The target is 4-carboxymuconolactone decarboxylase from Actinomycetes, or possibly one domain of it: MTDQTEQTDQTEQIHQGEQRRQVGGGRRAIGDVAPKLAELTDDVLFDDVWNRPGLAARDRSLVTVAALVAGGDADQLRFHLDHARKNGVTETELIEAITHLAFYAGWPKAMTAVTVAQQVFAG

And here is our starting design, a helical minibinder of 85 residues: SRSKIRSIISRVFRAVRARVSKKLNALVYRLKQRALEKFKDEDPEGLLEKLYKFFKEAADKADDKDERKIYRIAAKTARKLRKAQ

Co-folded model of the target and the binder:
Amino acid sequence: MTDQTEQTDQTEQIHQGEQRRQVGGGRRAIGDVAPKLAELTDDVLFDDVWNRPGLAARDRSLVTVAALVAGGDADQLRFHLDHARKNGVTETELIEAITHLAFYAGWPKAMTAVTVAQQVFAG
Amino acid sequence: SRSKIRSIISRVFRAVRARVSKKLNALVYRLKQRALEKFKDEDPEGLLEKLYKFFKEAADKADDKDERKIYRIAAKTARKLRKAQ
Repeated sequence: MTDQTEQTDQTEQIHQGEQRRQVGGGRRAIGDVAPKLAELTDDVLFDDVWNRPGLAARDRSLVTVAALVAGGDADQLRFHLDHARKNGVTETELIEAITHLAFYAGWPKAMTAVTVAQQVFAG
Repeated sequence: SRSKIRSIISRVFRAVRARVSKKLNALVYRLKQRALEKFKDEDPEGLLEKLYKFFKEAADKADDKDERKIYRIAAKTARKLRKAQ
């Protein structure tokens, strides 16, 4: 039988974690200024599209990183390099992806991406 | 509205995903879609209580152990979110 004290402690930790996670990253970042964009970011982009089974989250991360490298979106690239690691993409694989993209997205875009990656990996 | 219902159900399943193995992602997604369809026209007021009852009953009837685990976590989450209101 699960210890009642252990069960109660786990329940309190889960409750605190649920309250923090109730406000998704989009709402925390931009909810005051752009509440609809925050809603769509949290509830549709991350909670639906990213979780669809037809493409693994790891692969979605590589697609997302490629788009951000090509677009030159350094701030969003910083977030998504970290997110890709959480989805199982290694730092070595991310550098290989950026190296590959130098030939498709352009050399300056790849150099910017390497600079961003150095900052993310150091930190 | 349907966006409010989506937001409430998303909050519940966000907590579920945080507590289960990533290998269960496809099952969690499928069970979330089932809940969205079942409650798509409900009144968002009181939705958490209805979700709690639905998930608790679904957990009690589930034959699959992973499905049962997901529904149990979803039921506990709905109850906690209701009390936090």

The site centers on an acidic helical stretch of the target, carrying E39, D42, D43, D47 and D48. It is flanked by two loops, one around Q22 and one holding R52 and P53. The binder approaches mainly with its first two helices. Every structure and binding effect we discuss is a computational prediction, not a measurement. We compare each mutant with the best design so far, which we call the reference.

We begin by modifying the binder with R6M, K32Q and A84L, and its predicted affinity falls. In the reference, R6 on helix 1 forms a salt bridge with the target's E39, K32 on helix 2 hydrogen-bonds to the backbone of the target's D47, and A84 is peripheral. The mutant has no reliable placement. Removing positive charge beside an acidic surface may be the cause, but we cannot separate the substitutions.

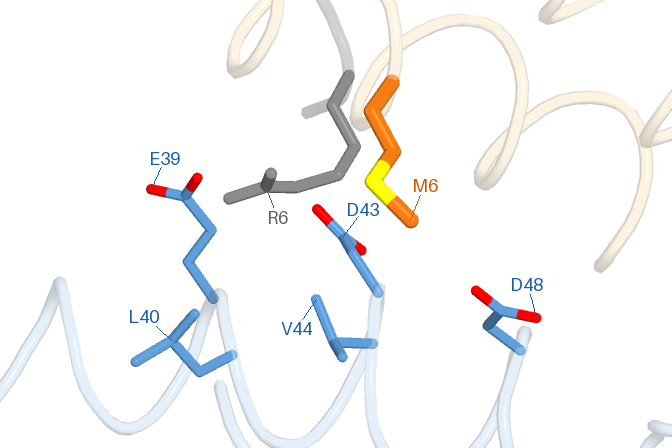
R6M near target E39, D43 and V44, with the old side chain gray, the new one orange and target residues blue. Here and below, any dashes link polar atoms that lie close in one sampled model; the discussion ignores those that don't recur across predictions.

Next is R17V, and the computed verdict is a large loss. R17, on helix 1, pairs with the target's D47 and rests against its N51. Valine is short, uncharged and less suited to a helix, and no convincing complex emerges. Reach and charge both seem to matter here.

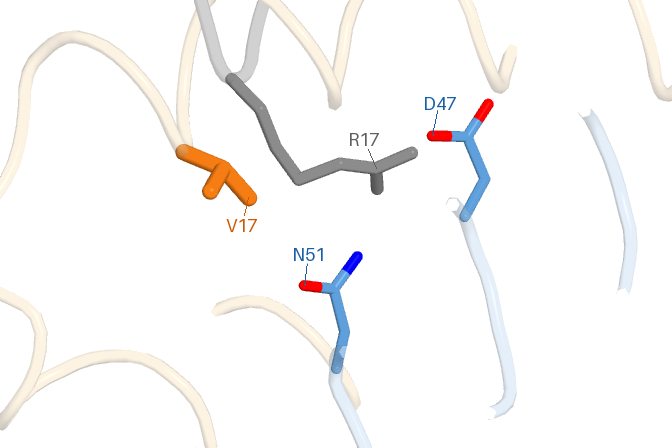
R17V beside target D47 and N51.

With S10N, R17K and K80T in place, predicted binding is far weaker than for the reference. The small S10 sits against the target's D43 and D47, while K80 on helix 4 only grazes the target. The docking becomes uncertain. Asparagine may crowd position 10, or lysine may fail to reproduce arginine's broad hydrogen bonding at 17.

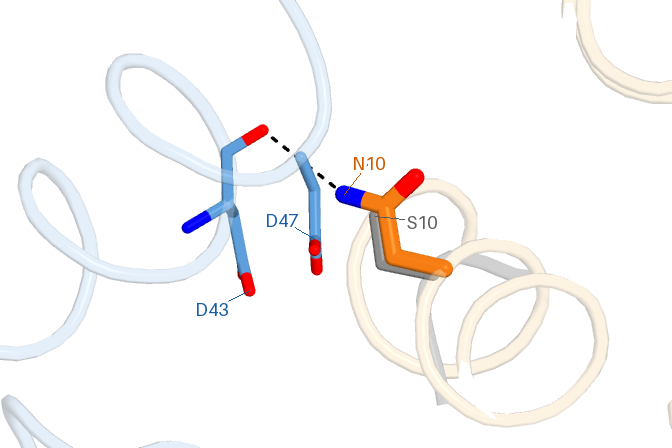
S10N beside target D43 and D47.

Together, R14L, Y29T and T77H are predicted to make the binder bind much worse. R14, on helix 1, bridges the target's D43 and D47 and hydrogen-bonds to its Q22 backbone. Y29, on helix 2, hydrogen-bonds to the target's D48 and R52, and T77 has no stable partner. No clear binding mode survives, plausibly because two well-connected side chains go at once.

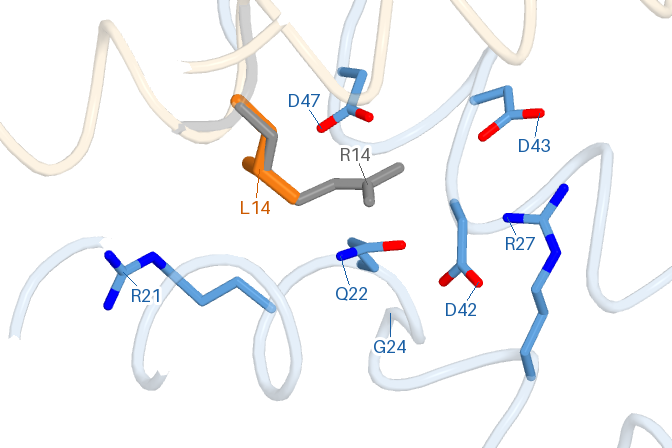
R14L overlaid on the reference pose, near target Q22, D43 and D47.

If we give the binder K76R, it is expected to bind about the same. Neither side chain holds a lasting contact from this spot on helix 4, and the charge is unchanged.

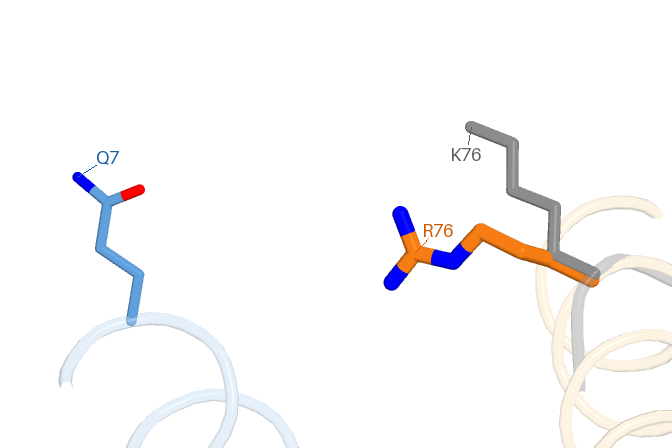
K76R with target Q7.

Now we alter the binder by R14Y, R19W and K80H, and its modelled grip loosens greatly. No dependable pose is found. Tyrosine cannot supply R14's salt bridges, and tryptophan cannot supply the one from binder R19 to target E18. Both mutants that replace R14 fare badly, which points toward that arginine, although neither isolates it.

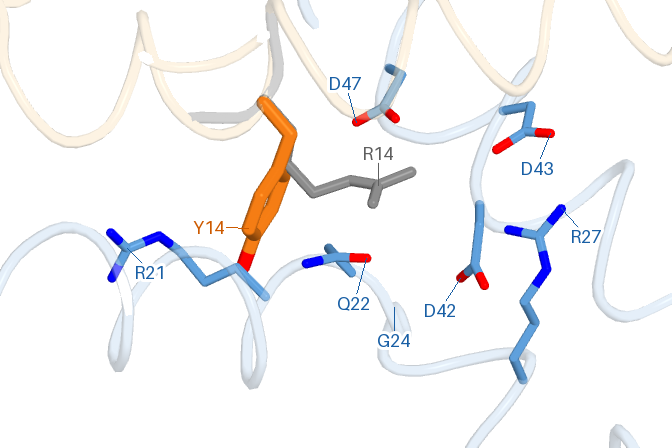
R14Y overlaid on the reference pose, near target Q22, D43 and D47.

With L81E, predicted affinity holds steady. L81, on helix 4, just brushes the target's Q22, and glutamate finds no lasting partner. The binder also loses R19's salt bridge and K22's hydrogen bond to the backbone of target K86, suggesting that neither is essential.

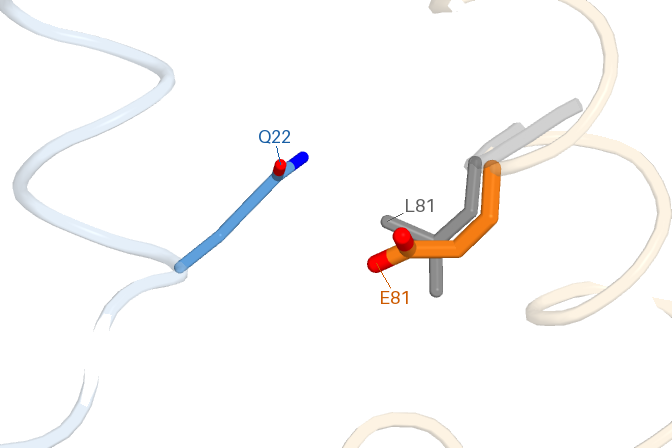
L81E beside target Q22.

For Y29H, the computed verdict is a heavy loss. Besides making its hydrogen bonds, the tyrosine lies against the target's D48, N51, R52 and P53. With histidine, the binder cannot be placed with confidence. The smaller ring probably cannot both cover that patch and reach the same partners.

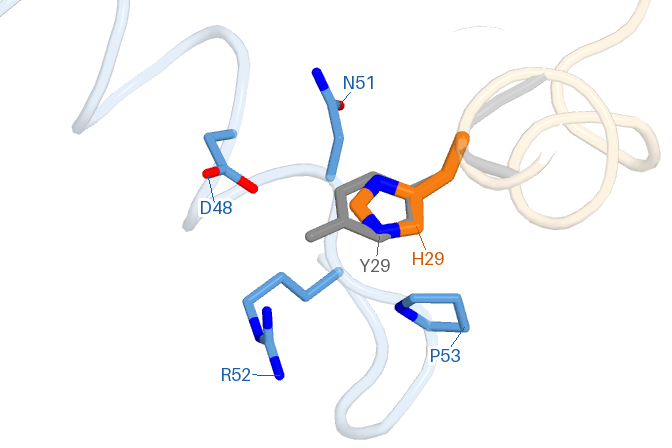
Y29H overlaid on the reference pose, with target D48, N51, R52 and P53.

With R11K, Q33E and L81K, predicted binding is much weaker. R11, on helix 1, leans on the target's Q22, Q33 on helix 2 skims its D48, and L81 is marginal. The complex is now poorly defined. Glutamate at 33 could be repelled by the target's D48, though this mutant cannot establish that.

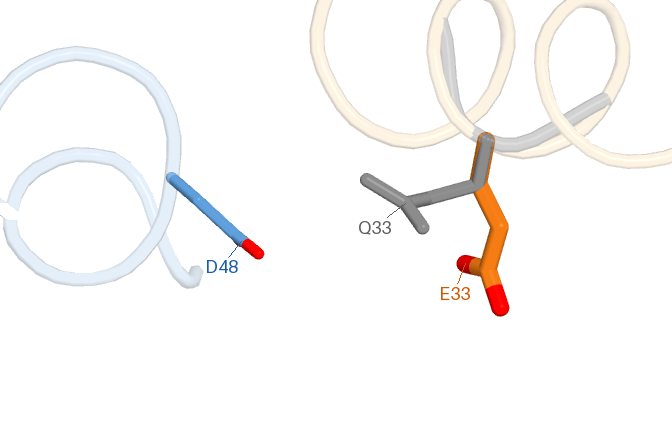
Q33E overlaid on the reference pose, beside target D48.

L81Y, by prediction, makes the binder bind no differently. Where leucine scarcely reaches the target's Q22, tyrosine lies against it and adds a hydrogen bond, while binder R19 loses its salt bridge. So a new contact need not bring a net benefit.

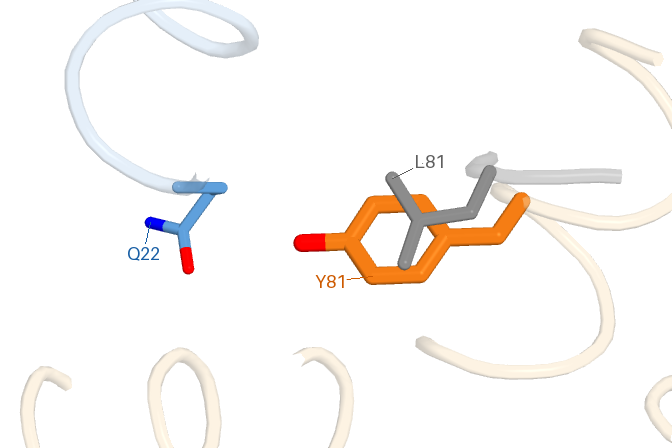
L81Y beside target Q22.

Give the binder K80T alone, and it is expected to bind much as before. Lysine's faint contacts with the target's H15 and E18 disappear, and threonine adds none. That shifts suspicion in the earlier triple mutant toward S10N and R17K.

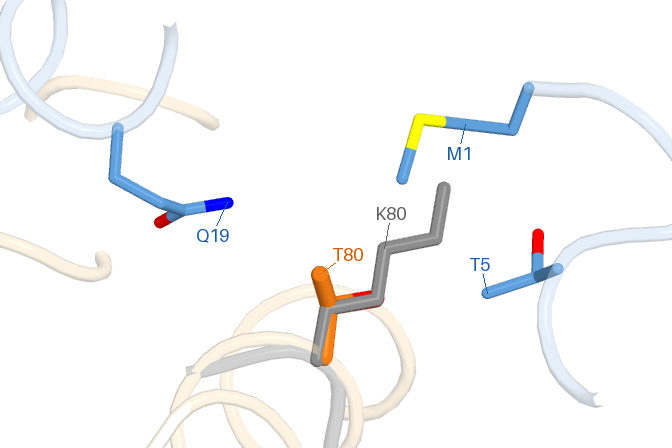
K80T with the old binder overlaid on the new pose, near target M1, T5 and Q19.

We alter the binder by L81K, and its modelled grip stays about as it was. Lysine, like leucine, only grazes the target's Q22, and binder R11 slips off that residue. Position 81 thus tolerates acidic, aromatic and basic side chains, and the earlier loss more likely involves R11K or Q33E.

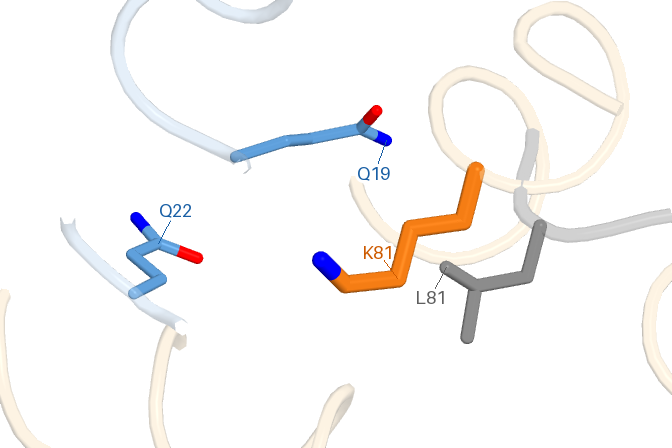
L81K near target Q19 and Q22.

Through R11E, the binder's predicted affinity rises. Glutamate keeps the arginine's contact with the target's Q22, and also lies against its R21 and forms a salt bridge there. Binder R14 gains a hydrogen bond to the backbone of target V23, while R19's salt bridge and N25's bond to the backbone of target N51 are lost. The likely lesson is that charge matching is local: beside the acidic stretch, this loop offers a positive partner. This mutant becomes the reference.

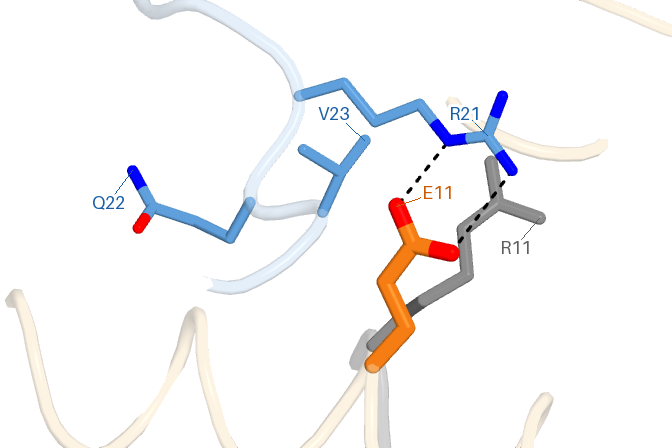
R11E with target R21, Q22 and V23.

We try R6K, E11R and K22Q, and the computed verdict is a large loss. No trustworthy pose remains. E11R removes the partner for the target's R21, R6K changes the partner for its E39, and K22Q on helix 2 replaces the lysine bonded to its K86 backbone. The starting design docks with R11, so that reversal is probably only part of the explanation.

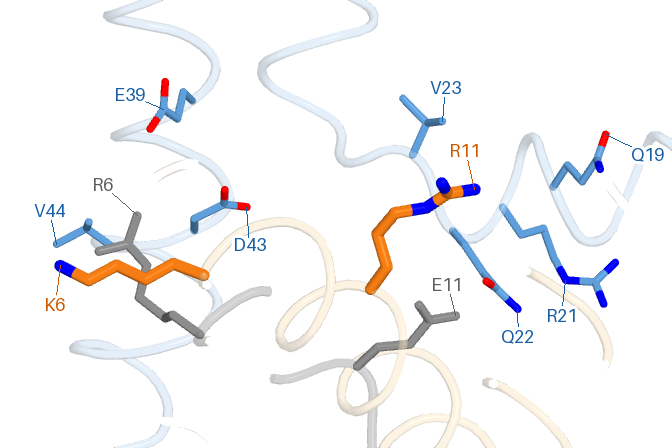
E11R and R6K, with target R21, Q22, E39 and V44.

With R6H, S7H and R19S, predicted binding is far weaker than for the reference. R19 has no stable contact by now, but R6 pairs with the target's E39 and S7 hydrogen-bonds to its D43. The mutant does not settle into a clear position. Histidine is mostly uncharged and is bulkier than serine, so it may suit neither site.

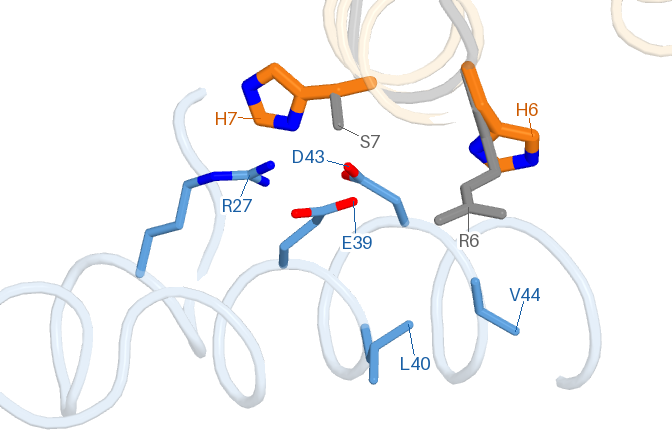
R6H and S7H overlaid on the reference pose, near target R27, E39 and D43.

R19Q, K22Q and K32R together are predicted to make the binder bind far better. Glutamine at binder position 19 hydrogen-bonds to the target's Q19, where arginine was idle. Glutamine at 22 gives up the backbone bond and only brushes the target's K86. R32 trades lysine's bond to the backbone of target D47 for one to the backbone of D43, and lies against D47. Binder S10 and R17 stop packing against the target's D47 and N51, respectively.

Arginine's reach may suit the acidic stretch, and glutamine may ease repulsion near the target's K86, but no substitution can be credited alone. All three carry forward in the new reference. Since K22Q is tolerated here, R6K looks more suspect in the earlier loss.

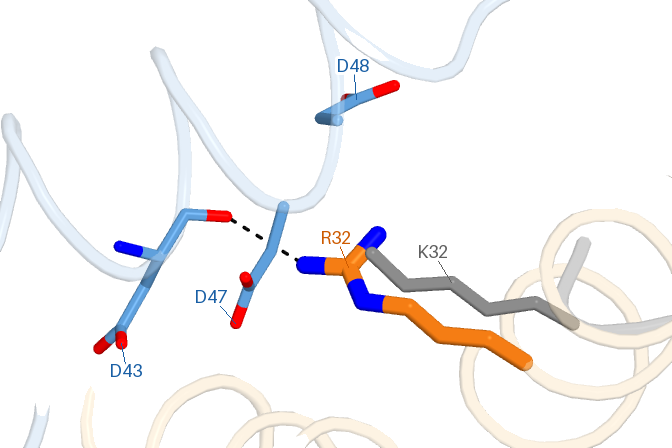
K32R with target D43, D47 and D48.

If the binder is given E49K, it is expected to bind about the same. This helix 3 position has no lasting target contact with either charge. Binder A15 newly touches the target's Q22, with no evident benefit.

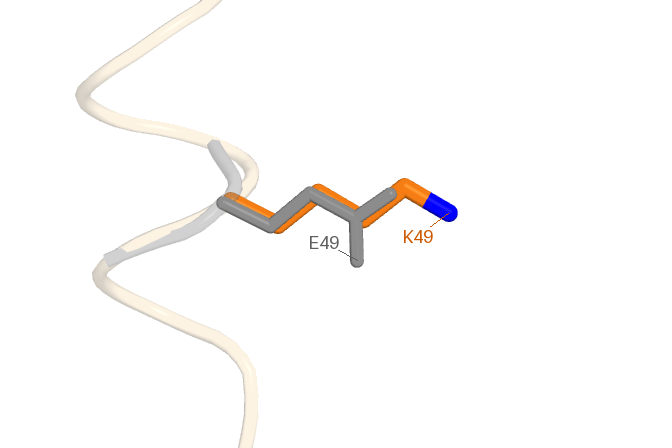
E49K, with no target residue close enough to be drawn.

We alter the binder by S10K, and its modelled grip loosens sharply. Serine sits snugly against the target's D43, and with lysine no credible complex forms. A positive charge looks attractive among these acids, but there is probably too little room, which would fit the S10N mutant too.

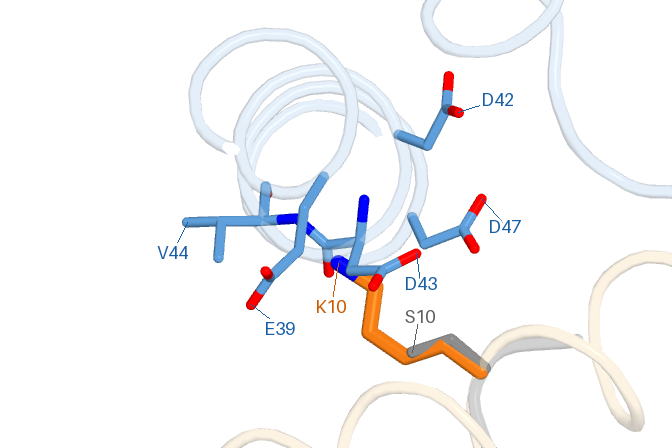
S10K overlaid on the reference pose, near target E39, D43 and D47.

With R17M, I73S and T77A, predicted affinity falls steeply. Methionine loses the salt bridge to the target's D47 and merely skims its N51, and binder R14 loses its bond to the backbone of target V23. Positions 73 and 77 on helix 4 have no steady contact before or after, although they could affect the fold. Given R17V, the missing arginine is the likeliest cause.

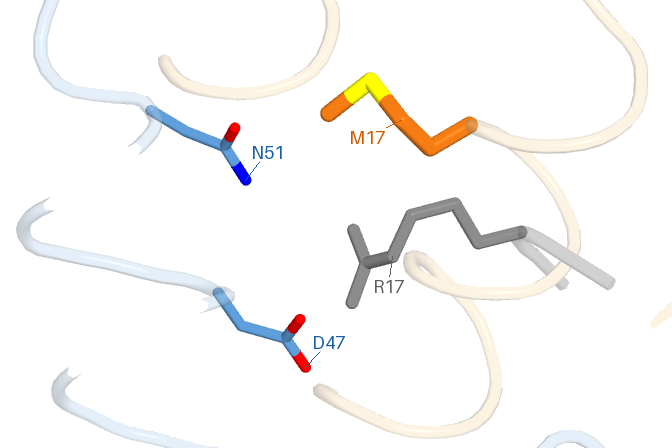
R17M beside target D47 and N51.

The best design overall therefore carries R11E, R19Q, K22Q and K32R. It has a confidently modelled interface and is predicted to bind far better than the start. Its sequence is: SRSKIRSIISEVFRAVRAQVSQKLNALVYRLRQRALEKFKDEDPEGLLEKLYKFFKEAADKADDKDERKIYRIAAKTARKLRKAQ

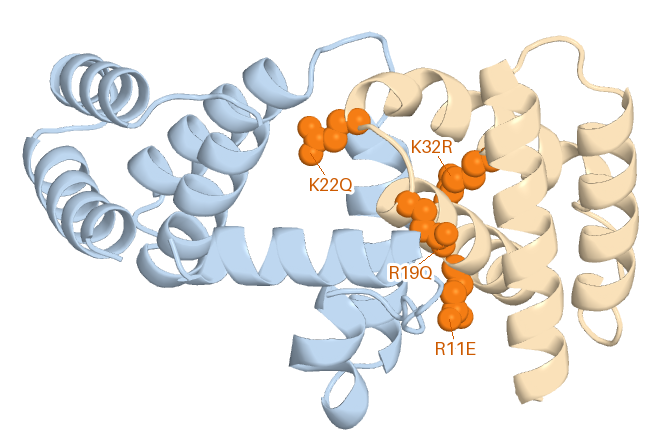
The final complex, with the target pale blue, the binder pale orange and side chains that differ from the start as orange spheres.

So what does this target want? The predictions favor arginines along its acidic stretch: binder R6 facing E39, R14 between D43 and D47, and R17 facing D47. Of these, only R17 is tested alone. They favor small serines at binder positions 7 and 10 against the target's D43, with firmer evidence at 10, and tyrosine at 29 across the target's D48, N51, R52 and P53. Binder position 11 does better with glutamate, facing the target's R21, and the binder's Q19, Q22 and R32 are favored as a set.

The predictions argue against stripping those arginines, enlarging position 10 or shrinking the ring at 29, and possibly against an acid at 33. Binder positions 49, 76, 80 and 81 tolerate the single substitutions we try, but show no gain from them.